Nanobody variants against a bacterial PIN-domain protein

The target was a putative nucleic-acid-binding protein from bacteria, containing a PIN domain.

Target sequence: MKVALDTNILAYAEGVNGGARQATTNTWLEAAPIGDVVIPAQALGELFNLLVRKAGRSPADAQEAVLAWRNAYPVVDTSAEIVVQAARLVAHHGLSTWDAVILAAAGAAGCRLLLSEDLQDGFNWGGLTVVNPYTASDRSTDRSTSAKASVDRPASDPYPPLGWLR

Starting nanobody: QVQLVESGGGMVQPGGSLRLSCAASGFFFILAAMSWVRRAPGKGPEWVSTIQPGPGSTDYADSVKGRFTISRDNAKNTLYLQMNSLKPEDTALYYCAKLSAANPDEYNYWGQGTQVTVSS

Backbone model:
């Protein structure tokens, strides 16, 4: 099962706002097969900016981080088609522009899941489901069931992705 | 800031064992290639062992093969070196080092080292 990572996932793995978020992220990433994880290029650019401007890393240290992610996982480039699909997400589903680019890139890569804290947990777009792995509720079974149910439900969305779910 | 903090050194008799630890912080440990490098009295640095990212492959200097085992606990951001059948020649300051993602044949961060003394 292919999984894409949003910027916040990368940031928590890098220790931004440390503690429980980092531990959860590390546990998940260690368990995931490397071949099942992809990273949208937009998320790497956002990570660099976040590490320099908010986490206080030097540009050289932030570059090291971005390169380590790039070396370890497949990266999905932002194509013109991804931008067109992102615009559709903004226009019809109300996502912010750069979140829509990340989601559209995940869809183009054939991902079934996008791990994200900021996008709506359980949002489904053409069989791609957003999952928040940090929900600290003791209802983890319900969240597994909810994420599975979202993945299992056929698209009831009147505005599914154009042409990439084959 | 990147920090590498070694521990577990000490004095041991020949044939003894020690386990070194290196606590890492300030970077995503899972994606880093990590090495142990040692410096014996009066000598330059000598590569001991490397472990690749993830549950990655290991490699060893000929002088330690079969006696030393490098490992990592990615959940704890910790690198280990299990040293068995220690010899007086293993007496050195042992450093934990991180390989650069930008230049993979260079180390970009070092710990301060932990002393291992094998008394004959």

All structures and binding effects described here were computed, not measured.

Design 1. Per the run, changing binder phenylalanine 28 to valine appeared to boost predicted binding. In CDR1, Phe28 had rested against target Ala13, Asn26, Leu29 and Trp69. Valine kept Ala13 and Trp69 and added Glu14, while binder Ile30 lost target Asn26 and binder Leu31 lost target Ala72. Despite those losses, the smaller side chain may have fitted better. This design became the reference.

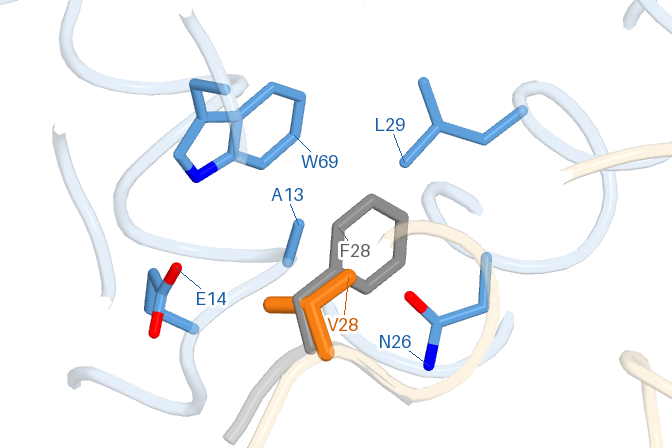
Phenylalanine 28 (gray) to valine (orange), with target Ala13, Glu14, Asn26, Leu29 and Trp69 in blue. Dashes in these pictures mark polar contacts in a single prediction; some don't hold up in repeat predictions, and the text doesn't count them.

Design 2. With glycine 54 changed to proline, the binder's hold was expected to stay about the same. This CDR2 glycine had made no lasting contact, and proline only grazed target Ile34, probably too lightly to matter. The reference stood.

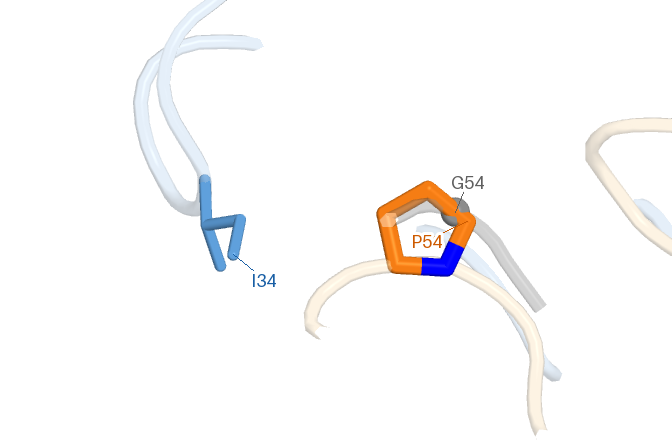
Glycine 54 to proline, with target Ile34.

Design 3. Once serine 100 to tryptophan was introduced, the binder's predicted affinity fell. Ser100, in CDR3, had hydrogen-bonded to target Glu64. Tryptophan hardly reached that residue and the pose shifted, suggesting that a bulky ring could not replace a small hydroxyl beside the carboxylate. The edit was dropped.

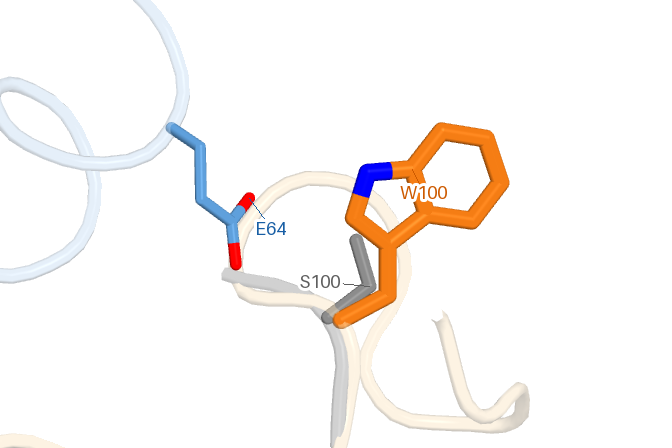
Serine 100 to tryptophan, with target Glu64.

Design 4. In the calculations, binder alanine 101 to lysine appeared to compromise binding severely. This CDR3 alanine had lain against target Leu67 and Ala68, with backbone hydrogen bonds to Glu64 and Asn71. The variant could not be placed reliably, so its contacts were unknown. A charged side chain plausibly suited that nonpolar helical patch poorly. Alanine stayed.

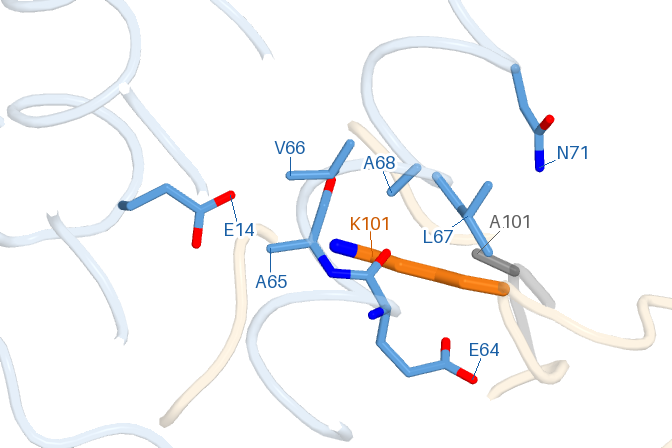
Alanine 101 to lysine, overlaid on the earlier design's pose, with target residues including Glu64, Leu67, Ala68 and Asn71.

Design 5. With serine 100 changed to histidine, the binder's hold was predicted to loosen. The hydrogen bond to target Glu64 gave way to a glancing contact. Histidine can donate hydrogen bonds too, so serine's size and geometry seemed to matter beyond polarity alone. Serine was retained.

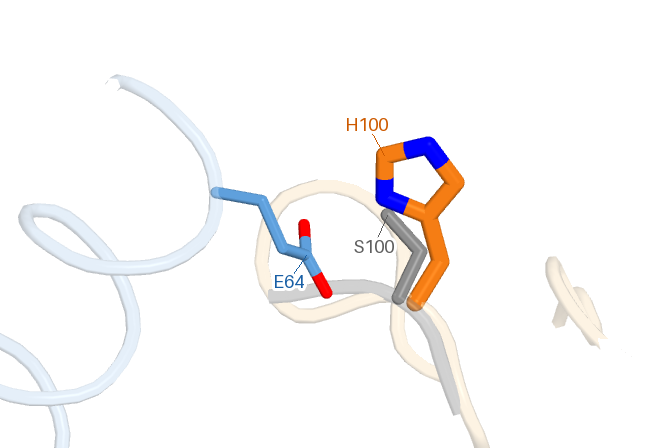
Serine 100 to histidine, with target Glu64.

Design 6. With glycine 54 to phenylalanine introduced, the binder's computed affinity rose. Where glycine had had no steady partner, the ring lay against target Glu30 and Ile34, perhaps covering surface that proline could not reach. Binder Ile30 meanwhile traded target Glu30 for Asn26. This design, carrying Val28 and Phe54, became the reference.

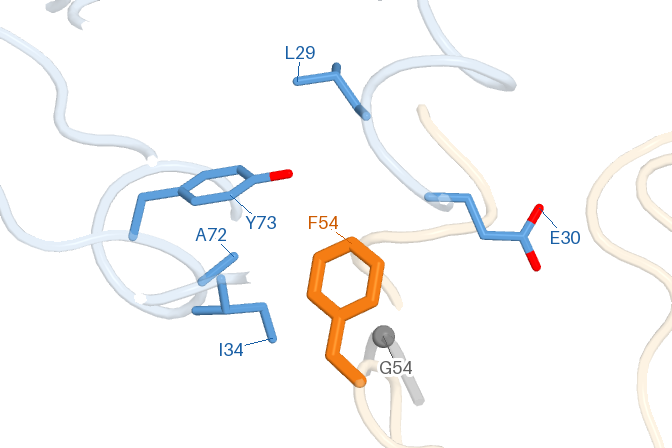
Glycine 54 to phenylalanine, with target Leu29, Glu30, Ile34, Ala72 and Tyr73.

Design 7. Per the run, binder isoleucine 30 to histidine appeared neutral for predicted binding. In CDR1, histidine preserved isoleucine's contact with target Asn26 and added a hydrogen bond to it. That bond may only have repaid the cost of stripping water from the polar groups. The reference was unchanged.

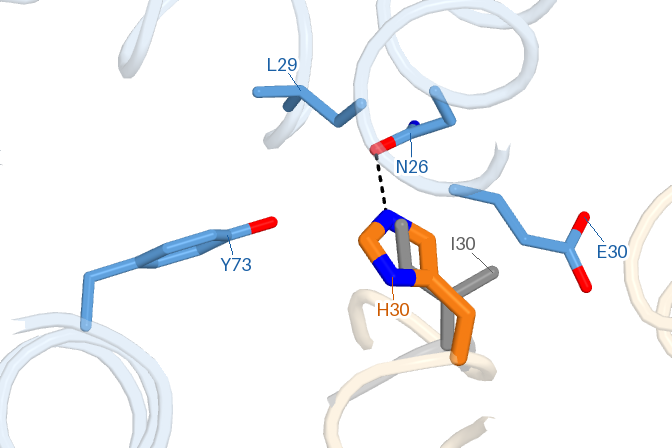
Isoleucine 30 to histidine, with target Asn26, Leu29, Glu30 and Tyr73.

Design 8. With leucine 31 changed to tyrosine, the binder's hold was expected to loosen sharply. Leu31, in CDR1, had nestled against target Ala68 and Trp69, and no trustworthy pose emerged for the variant. The larger, hydroxyl-bearing ring may not have fitted this hydrophobic spot. The edit was discarded.

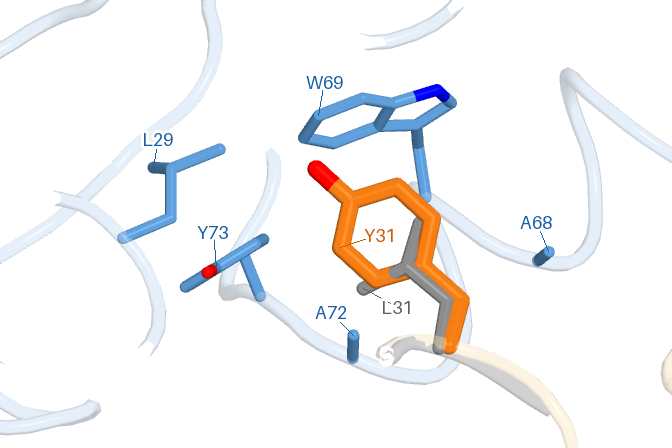
Leucine 31 to tyrosine, overlaid on the earlier design's pose, with target Leu29, Ala68, Trp69, Ala72 and Tyr73.

Design 9. When leucine 31 to tryptophan was introduced, the binder's modelled affinity fell steeply. The pose moved, and tryptophan met target Ala72 and Tyr73 instead of Ala68 and Trp69. Hydrophobic character alone seemed insufficient, with the indole probably too large for leucine's place. Leucine stayed.

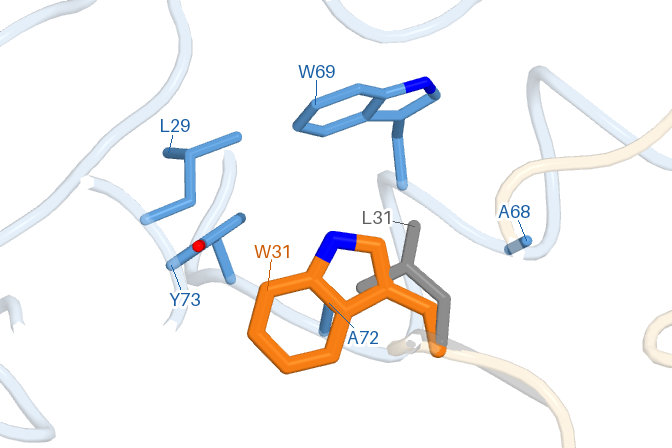
Leucine 31 to tryptophan, with the old binder overlaid on the new pose and target Leu29, Ala68, Trp69, Ala72 and Tyr73 drawn.

Design 10. In the calculations, binder alanine 102 to leucine appeared to be neutral. This CDR3 alanine had brushed target Glu64 and Leu67, and leucine settled more fully against Leu67. The contact may have been too peripheral to help. The edit was not carried forward.

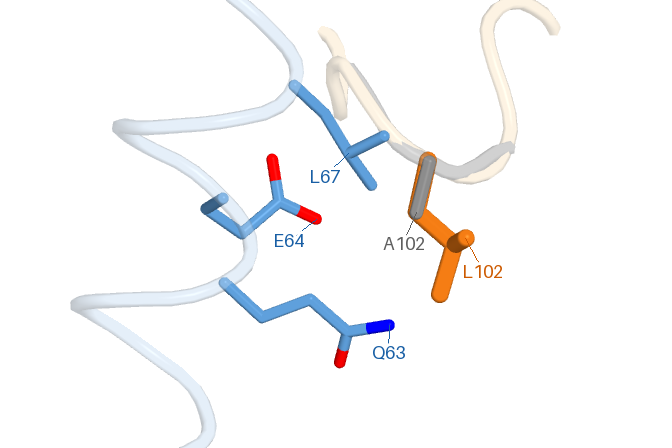
Alanine 102 to leucine, with target Gln63, Glu64 and Leu67.

Design 11. With methionine 34 changed to phenylalanine, the binder's hold was predicted to remain much as before. Neither side chain at this CDR1 position made lasting contact with the target, which was consistent with the result. The reference kept methionine.

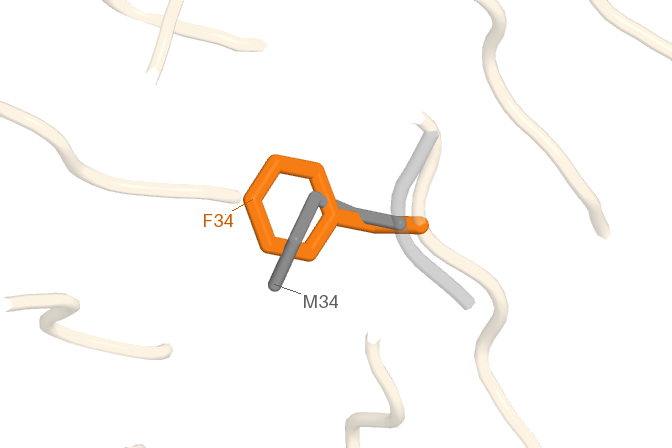
Methionine 34 to phenylalanine, with no target residue near enough to draw.

Design 12. With alanine 101 to threonine introduced, the binder's predicted affinity fell. Threonine kept the contact with target Leu67 and the backbone bond to Glu64. It also made a further hydrogen bond to Glu64, and binder Ala102 gained a backbone bond there. However, the target Ala68 contact and Asn71 bond were lost. A polar, branched side chain may have sat poorly against the helix despite the new bonds. The edit was dropped.

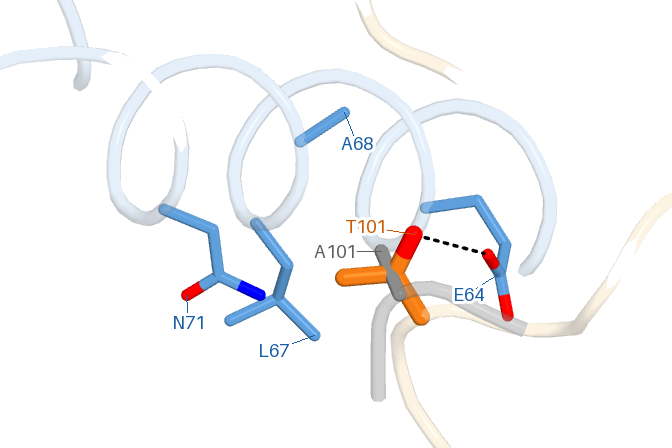
Alanine 101 to threonine, with target Glu64, Leu67, Ala68 and Asn71.

Design 13. Per the run, binder isoleucine 30 to tyrosine appeared to boost predicted binding. Tyrosine kept isoleucine's contact with target Asn26, added Glu30 and hydrogen-bonded to Tyr73. Binder Val28 also picked up target Trp69 again. Unlike histidine, tyrosine linked the helix to a target loop, which may explain the gain. This design became the reference.

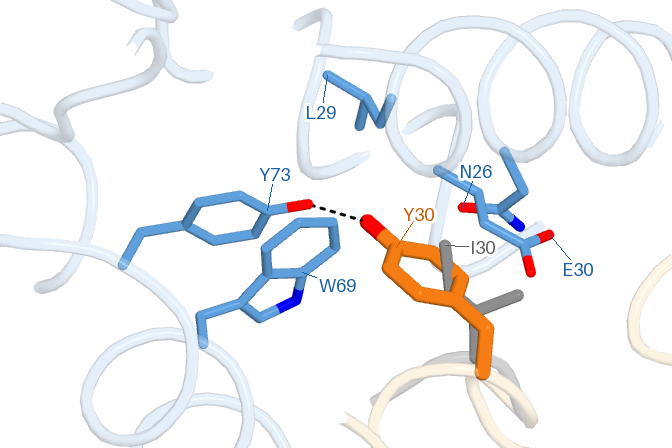
Isoleucine 30 to tyrosine, with target Asn26, Leu29, Glu30, Trp69 and Tyr73.

Design 14. With leucine 31 changed to arginine, the binder's hold was expected to weaken greatly. No dependable pose was obtained to compare with leucine's contacts at target Ala68 and Trp69. A long, charged side chain probably mismatched that compact nonpolar site. The reference stood.

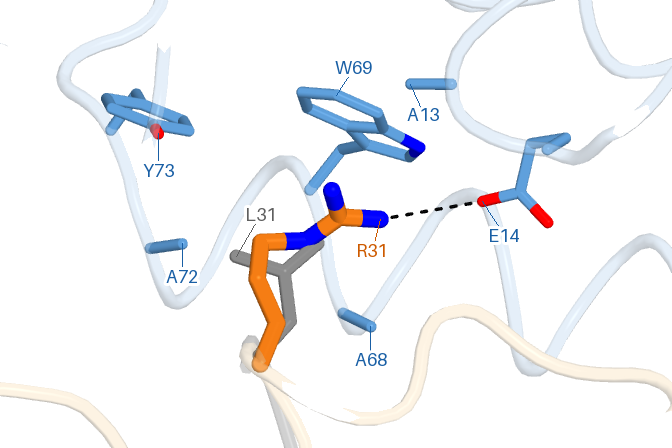
Leucine 31 to arginine, overlaid on the earlier design's pose, with target residues including Ala68, Trp69, Ala72 and Tyr73.

Design 15. With alanine 101 to leucine introduced, the binder's computed affinity held steady. Leucine retained target Leu67, Ala68 and the backbone bond to Glu64, but not the Asn71 bond. Binder Tyr109 gained packing against target Asp61, while binder Asn108 lost its bond to target Glu64. Set beside lysine and threonine, this suggested that nonpolar character mattered more here than small size. Alanine stayed.

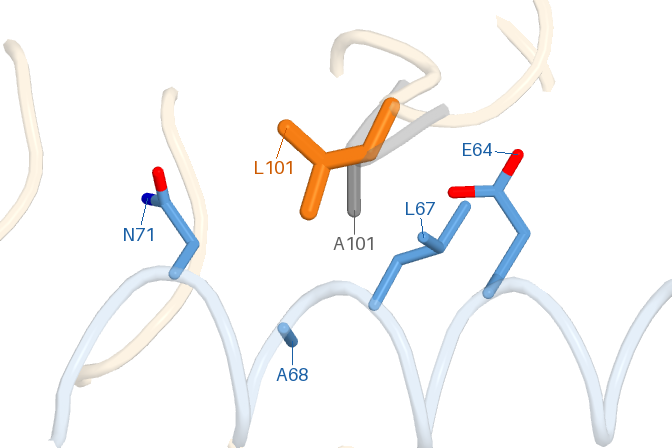
Alanine 101 to leucine, with target Glu64, Leu67, Ala68 and Asn71.

Design 13, carrying Val28, Tyr30 and Phe54, was the best overall. It ranked far above the start in predicted binding, with a confidently modelled interface.

Final sequence: QVQLVESGGGMVQPGGSLRLSCAASGFVFYLAAMSWVRRAPGKGPEWVSTIQPFPGSTDYADSVKGRFTISRDNAKNTLYLQMNSLKPEDTALYYCAKLSAANPDEYNYWGQGTQVTVSS

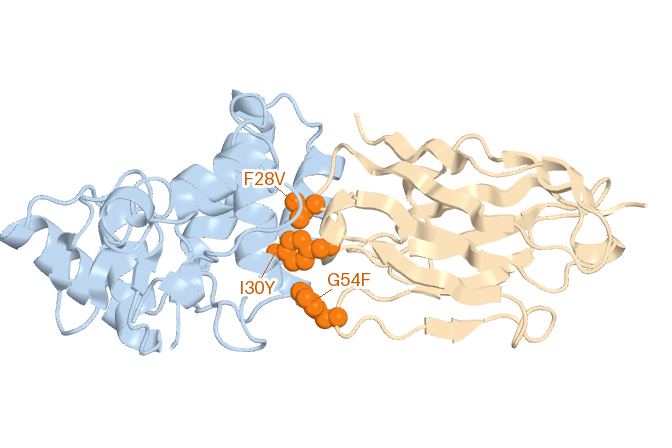
The final complex, with the target pale blue, the binder pale orange and side chains that differ from the start as orange spheres.

The predictions favored a binder with a polar CDR3 network around target Glu64: a salt bridge from Lys98, hydrogen bonds from Ser100 and Asn108, and a backbone bond from Ala101. Binder Tyr109 bonded to target Asp61, and framework Asn74 to target Glu30. The target's Leu67, Ala68 and Trp69 surface suited aliphatic binder residues: valine at 28, leucine at 31, and alanine or leucine at 101. Aromatic rings were favored at binder position 30, where tyrosine reached target Tyr73, and at 54. Phe54 ended up against target Ala72 rather than Glu30 and Ile34, so its exact partner was less certain. The predictions argued against bulky rings at binder position 100, lysine or threonine at 101, and aromatic or positively charged replacements for Leu31.